# Shaping a minibinder against a DUF2383 domain-containing protein

A lone histidine stands among the many methionines of the binding site on this target, a DUF2383 domain-containing protein from Eubacteriales.

Target sequence: MSADAEMLNFVYQNSQMGVETLNQLLPMIDNEAFKKRIEAQLKEYKQIHEEAKELLNRHGYDEKGIGALEKIMTYLMIDMKTLMDKSSSHIAEMLIQGSNMGIIDAVKRINQYEKEAEKEVTALMKRLLKFEENNVERLKDAL

Starting minibinder, 89 residues: SNEEDKKKKKIIRKKKRKTETALFGYMLKAQRAATELNNTIDDLKEAGGDDEKLKKKIKKLKKKVAYNFKEAIKNFKKLKELTKEEKKL

Predicted structure:
Amino acid sequence: MSADAEMLNFVYQNSQMGVETLNQLLPMIDNEAFKKRIEAQLKEYKQIHEEAKELLNRHGYDEKGIGALEKIMTYLMIDMKTLMDKSSSHIAEMLIQGSNMGIIDAVKRINQYEKEAEKEVTALMKRLLKFEENNVERLKDAL
Amino acid sequence: SNEEDKKKKKIIRKKKRKTETALFGYMLKAQRAATELNNTIDDLKEAGGDDEKLKKKIKKLKKKVAYNFKEAIKNFKKLKELTKEEKKL
């Protein structure tokens, strides 16, 4: 797989994971200010996801979405919702955990592929990285 | 006593929150490993099914998925037990 394909499919998959996770968590959020902040994150994940899809299609690459096992993980999260502490503090803690994993994986791919990938592709990956970093920082206030 | 029950509830709630965080972490690790496994399976197909490096990677990723999923289920069961204990108080 080319450097461009590796980076774009990561952006596509990581943003899809963000969309799926936030769609599951949003109905549990009662605090309106916190809910609006998470809705803004969901909107940005969707925009990044669409941009990755468009670049994949322009380069003639197939989109590699997340599979059935990843969707089963989402169902476990649904079951968890009936048992868990739904405070903004706890939801923020969990989302920071996910964003940090995404940051690590994005940085590894930038380090591996940046010199071979097109500038437009690298720019989208760096947009995702900066977005995840900002998510972590902005969620700290809710802890 | 009533004060002992309040102390027990506080301890259980702290354990529940720790268990929920662990459960979520294992779920995320399993999800990310499963995504990488699917990508690597696709890479093996594109290579014609005969790449020993990719076959070794698939075997390693299958183990990583299984481990993290098992730990997630273990923590989910622990959370259910802690919830039952909490309701008794």

That histidine, H90, lies toward one end of a largely helical surface. The binder's first helix runs from there across target M80, M77 and M101 toward Q13, while its second helix meets target L76 and L83. Each variant is built on the best design so far, called the baseline, and compared with it. All structures and binding effects described here are computed, and none is measured.

## Along the first helix

The binder with Q to M at position 31 is predicted to outbind the starting design. Glutamine rests against target M17 and E70, whereas methionine turns to L69 and M73. A flexible nonpolar chain plausibly suits these greasy neighbors, enough to offset the loss of binder T35's hydrogen bonds to target E70. This variant becomes the baseline.

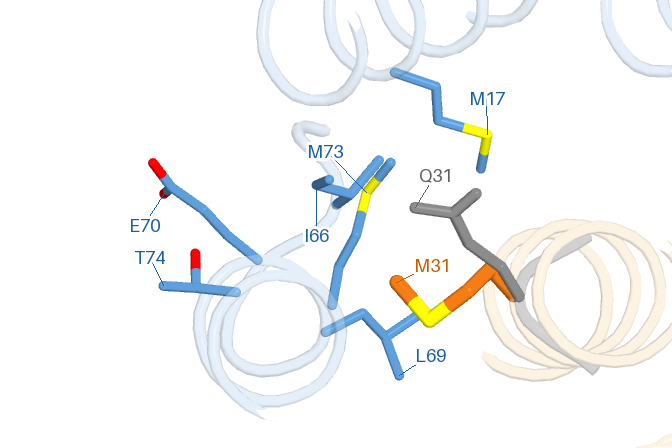
Q to M at position 31, with the old side chain gray, the new one orange, and target residues including M17, L69, E70 and M73 blue. Only one of the repeated predictions is pictured each time, with dashes for its possible hydrogen bonds; the text counts only contacts that most of the models share.

Engineered into the baseline, L to K at position 28 and T to I at position 35 loosen predicted binding. Lysine keeps leucine's contact with target M101 and hydrogen-bonds to target T21. Isoleucine adds target I66 and L69 to threonine's partners, Q13 and M17. Placing a charge beside methionine may cost more than these gains repay, though neither swap is tested alone. Both are dropped.

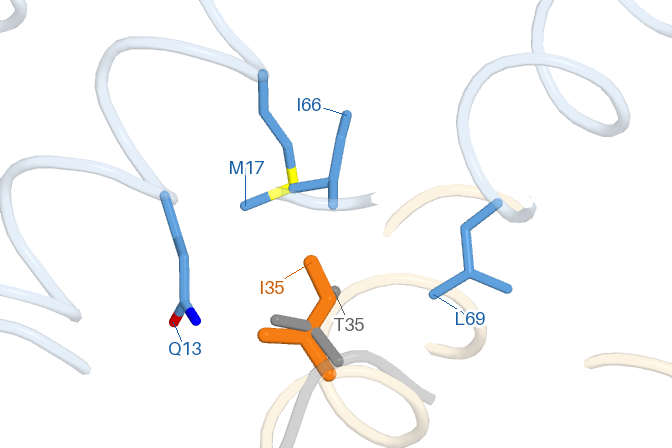
T to I at position 35, beside target Q13, M17, I66 and L69.

It would seem that T to N at position 21 with R to W at position 32 leaves modelled affinity much lower. Asparagine gains hydrogen bonds to target H90 and E93. Tryptophan spreads over target F10, Q13, N14 and M17, but gives up arginine's hydrogen bond to N14 and salt bridge to D105. Those polar losses are a likely cause, and the pair is discarded.

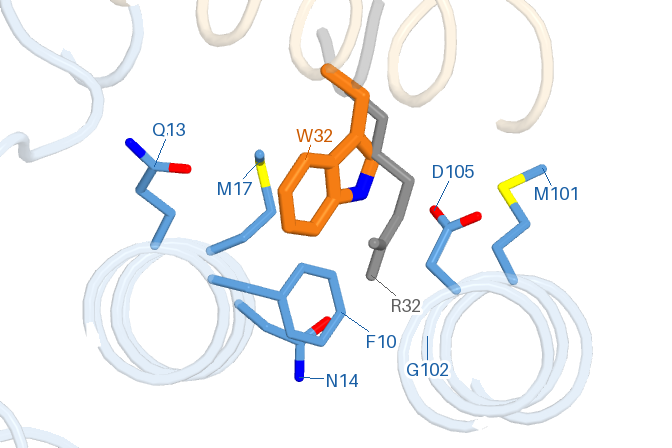
R to W at position 32, among target F10, Q13, N14, M17 and D105.

Per the model, R to K at position 17 with K to D at position 80 probably impairs recognition severely. Binder R17 hydrogen-bonds to target S89 and pairs with E93, while the shorter lysine only grazes D85 and H90. On the second helix, position 80 loses a faint contact with target L83. Keeping the charge may not replace arginine's reach and bonding geometry. Neither swap stays.

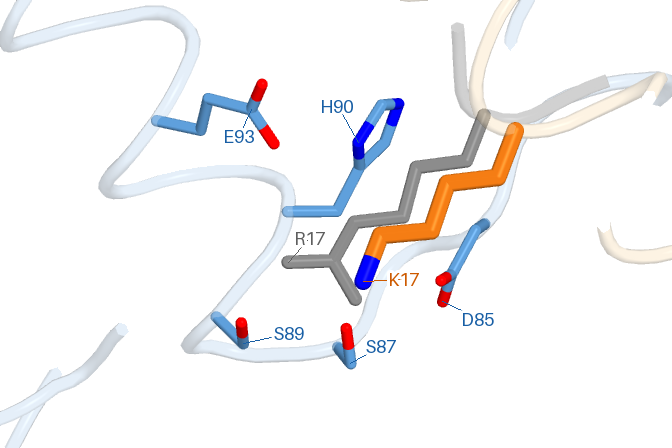
R to K at position 17, near target D85, S89, H90 and E93.

For T to V at position 35, the model expects binding to hold. Valine replaces threonine's hydroxyl with a methyl group, keeps target Q13, and exchanges M17 for I66 and L69. The trade appears even, suggesting that the hydroxyl is dispensable here. The baseline retains threonine.

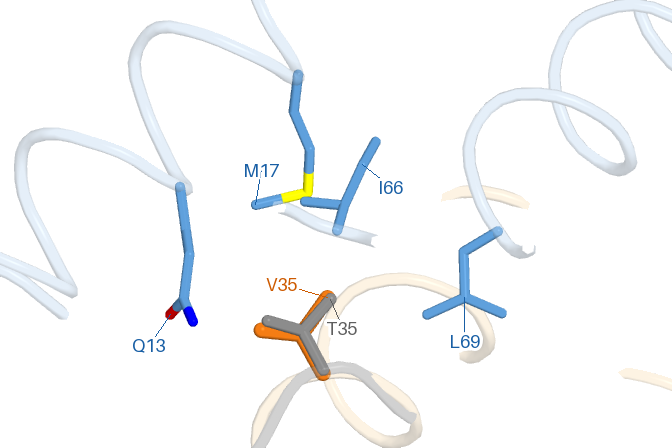
T to V at position 35, with target Q13, M17, I66 and L69.

With R to L at position 32 and E to Y at position 46, the binder is expected to hold the target far less firmly. Leucine retains only target M17, losing N14, M101 and D105. Binder E46 merely brushes target M1, and tyrosine finds no lasting partner. The pair is rejected. A second steep fall on replacing binder R32 points to that arginine, although both variants carry another swap.

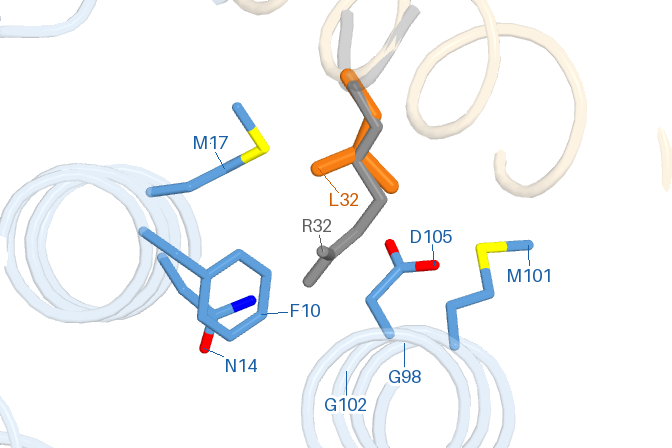
R to L at position 32, facing target N14, M17, M101 and D105.

The binder with K to W at position 29 and M to Y at position 31 is predicted to underperform the baseline by a wide margin. Tryptophan lies against target M101, as lysine does. Tyrosine keeps target L69 and M73, adds M17 and I66, and hydrogen-bonds to the E70 backbone. Meanwhile binder R17, T21 and T35 each lose contact with a partner, so the added bulk may shift the helix. Both swaps are left behind.

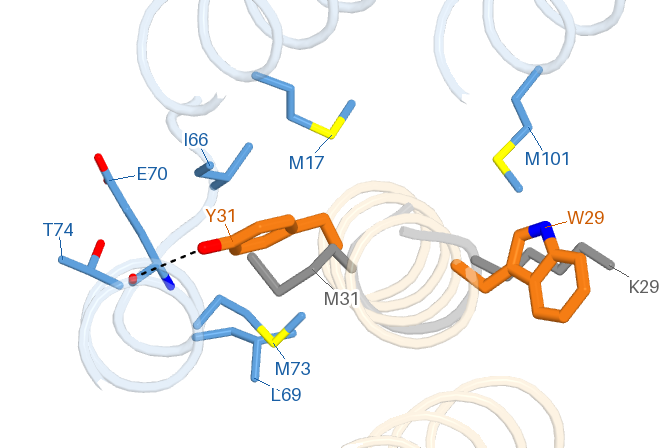
M to Y at position 31 and K to W at position 29, with target M17, L69, E70, M73 and M101.

## Both helices, around target L83 and H90

Introduced together, L to Q at position 28 and T to W at position 83 weaken computed binding. Glutamine stays against target M101 and hydrogen-bonds to target T21, while tryptophan on the second helix simply inherits threonine's contact with target L83. Binder T21 loses its backbone hydrogen bond to target Q97. The echo of the earlier lysine variant hints that position 28 prefers a nonpolar residue. The baseline stands.

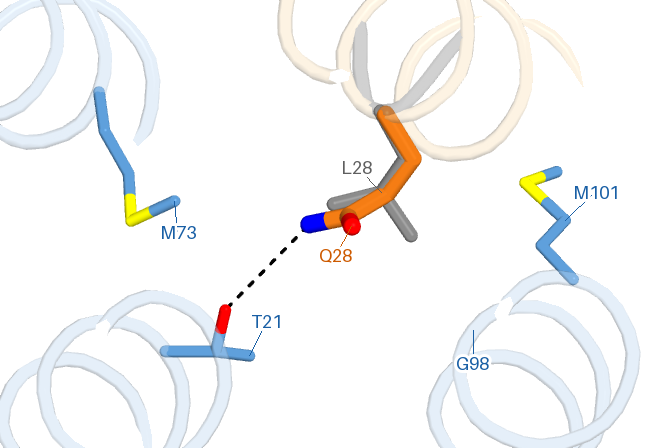
L to Q at position 28, near target T21, M73, G98 and M101.

Combining K to M at position 16 with I to E at position 73 appears to leave predicted affinity higher. Position 16, on the first helix, only skims target L83 with either residue. Position 73, on the second, has no stable target contact before or after, and binder E20 even loses its hydrogen bond to target H90. The contacts do not explain the gain. Both swaps enter the baseline.

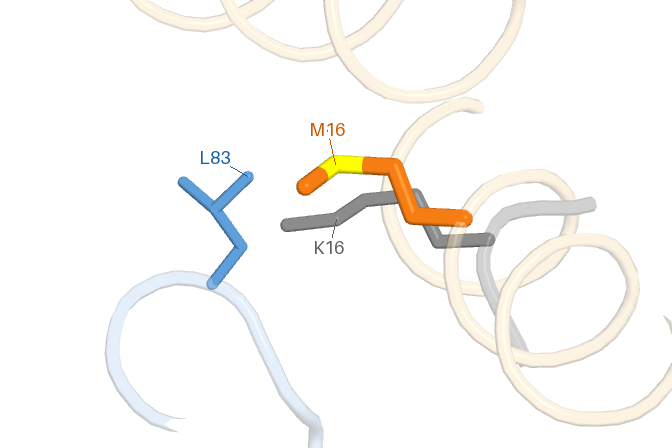
K to M at position 16, beside target L83.

According to the model, T to Q at position 21 probably enhances recognition of the target. Threonine already meets target H90, E93 and Q97. The longer glutamine adds hydrogen bonds to the H90 backbone and to Q97, and leans on M94, while binder E20 regains its bond to H90. An amide can both donate and accept hydrogen bonds, which, given this reach, seems to suit the polar patch. The swap is carried forward.

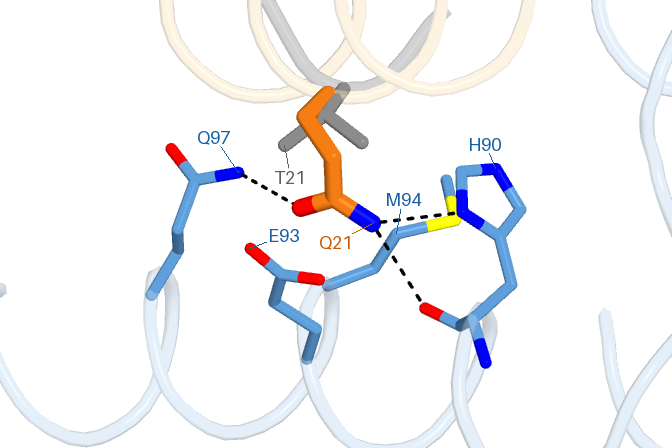
T to Q at position 21, among target H90, E93, M94 and Q97.

For Q to V at position 21 with M to W at position 31, the model expects binding to stay about level. Valine sheds glutamine's side-chain hydrogen bonds but still touches target E93. Farther along the helix, tryptophan keeps target M73 and trades L69 and I72 for the target's M17, E20 and I66. A gain at one position could be masking a loss at the other. Neither swap is adopted.

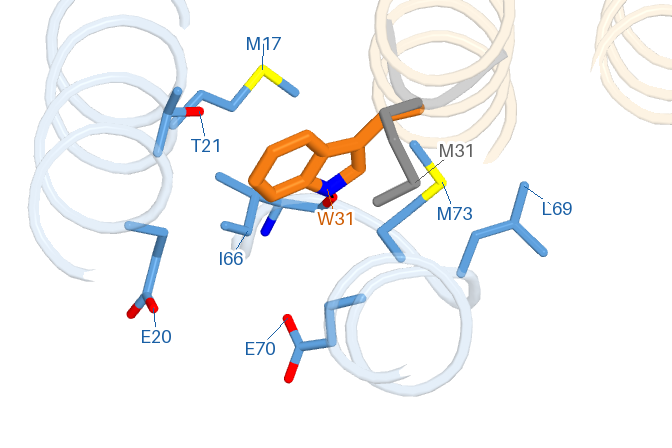
M to W at position 31, with target M17, E20, I66, L69 and M73.

## The second helix

With F to K at position 69, the binder is predicted to hold the target about as firmly. Phenylalanine covers target I72 and L76, whereas lysine makes no persistent contact. This nonpolar patch at the flank apparently contributes little. Phenylalanine remains in the baseline.

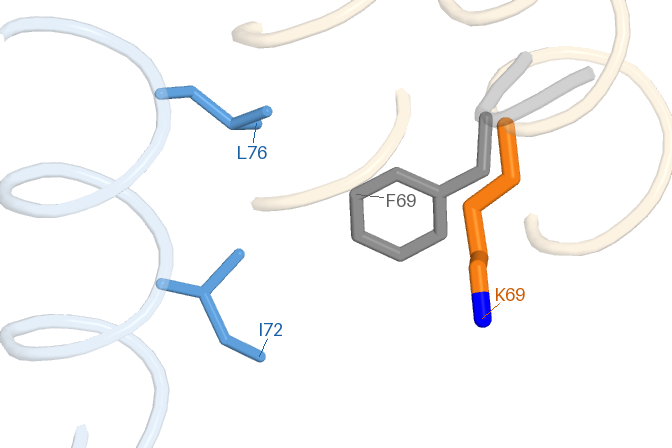
F to K at position 69, near target I72 and L76.

The binder with L to K at position 79 roughly matches the baseline in modelled binding. Leucine sits against target L83, while lysine forms a salt bridge with target D79 and hydrogen-bonds to T82. Binder L23 and F24 lose touch with target M80 and M77, respectively, which may cancel the polar gains. Leucine is kept.

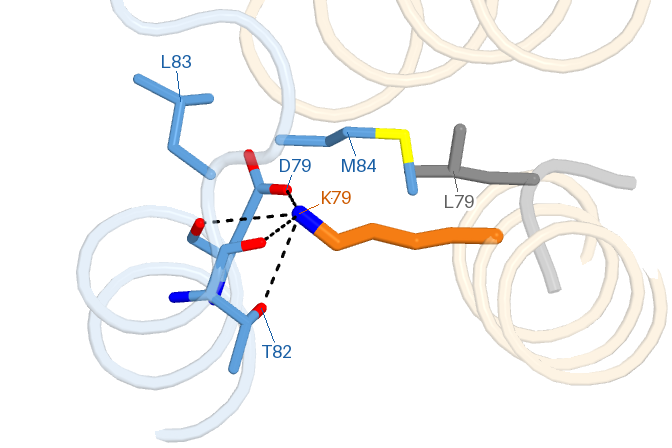
L to K at position 79, beside target D79, T82, L83 and M84.

## The first helix opposite target M94

Built into the baseline, F to R at position 24 sharply loosens predicted binding. Phenylalanine nestles among target T21, M77, M80 and M94. The arginine variant cannot be placed reliably on the target, so its contacts are unknown, but burying a charge among methionines is probably costly. The swap is rejected.

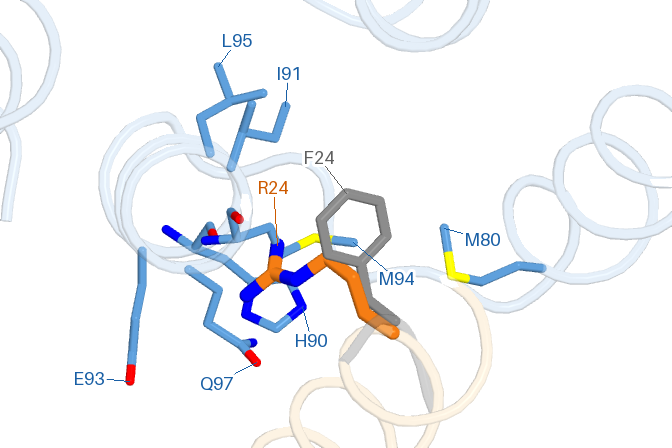
F to R at position 24, with the variant overlaid on the baseline's pose near target M80, H90, M94 and Q97.

It would seem that F to I at position 24 also leaves computed affinity far lower. Of the ring's partners, isoleucine reaches only target M94, and binder Q21 loses its hydrogen bonds to target H90. Being nonpolar is apparently insufficient, and the pocket seems to need the size and flat face of a ring. Phenylalanine stays.

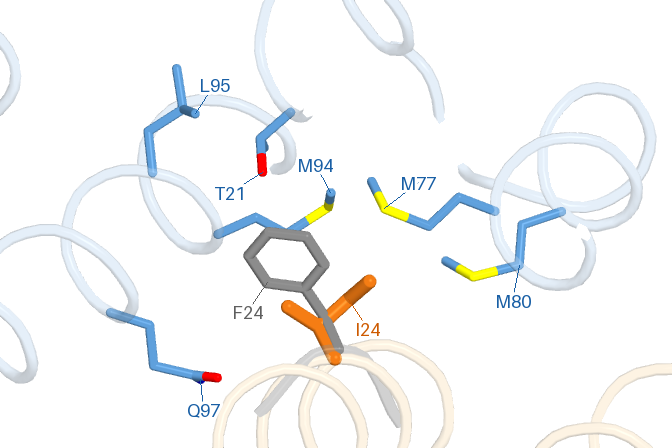
F to I at position 24, among target T21, M77, M80 and M94.

Per the model, E to H at position 20 probably impairs recognition of the target. Histidine keeps a hydrogen bond to target H90 and adds one to D79, but loses glutamate's bond to the D85 backbone. Binder L23 and F24 also slip off target M80 and M77. A carboxylate may fit the target's loop better while leaving nearby packing undisturbed, and the baseline keeps it.

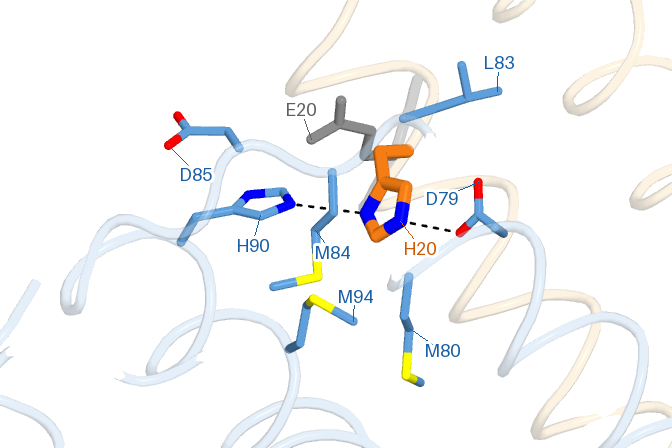
E to H at position 20, with target D79, M84, D85, H90 and M94.

## The whole interface

The best design carries K to M at position 16, T to Q at position 21, Q to M at position 31 and I to E at position 73. It is predicted to bind far better than the start, with a confidently modelled interface.

Final sequence: SNEEDKKKKKIIRKKMRKTEQALFGYMLKAMRAATELNNTIDDLKEAGGDDEKLKKKIKKLKKKVAYNFKEAEKNFKKLKELTKEEKKL

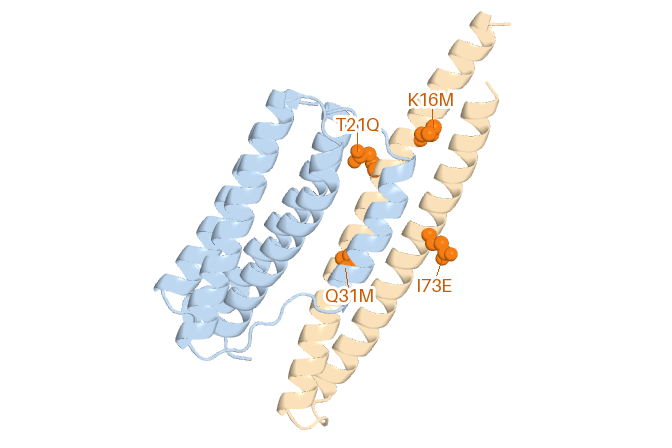
The final complex, with the target pale blue, the binder pale orange, and side chains that differ from the start as orange spheres.

The predictions favor a first helix with a nonpolar center and polar anchors on either side. In the center, they favor phenylalanine at position 24 among the target's methionines, flexible methionine at 31 against target L69 and M73, and probably leucine at 28. Around target H90, they prefer glutamate at 20 and glutamine at 21. Arginines appear valuable at 17, near target D85, and at 32, opposite target N14 and D105, though that evidence comes from paired swaps.

Binder positions 35, 69 and 79 tolerate the single swaps tried, while M16 and E73 help as a pair for no evident structural reason. The predictions argue against a charged or smaller residue at 24 and histidine at 20. More tentatively, they discourage a polar residue at 28, bulky rings at 29 and 31 together, and the loss of either arginine.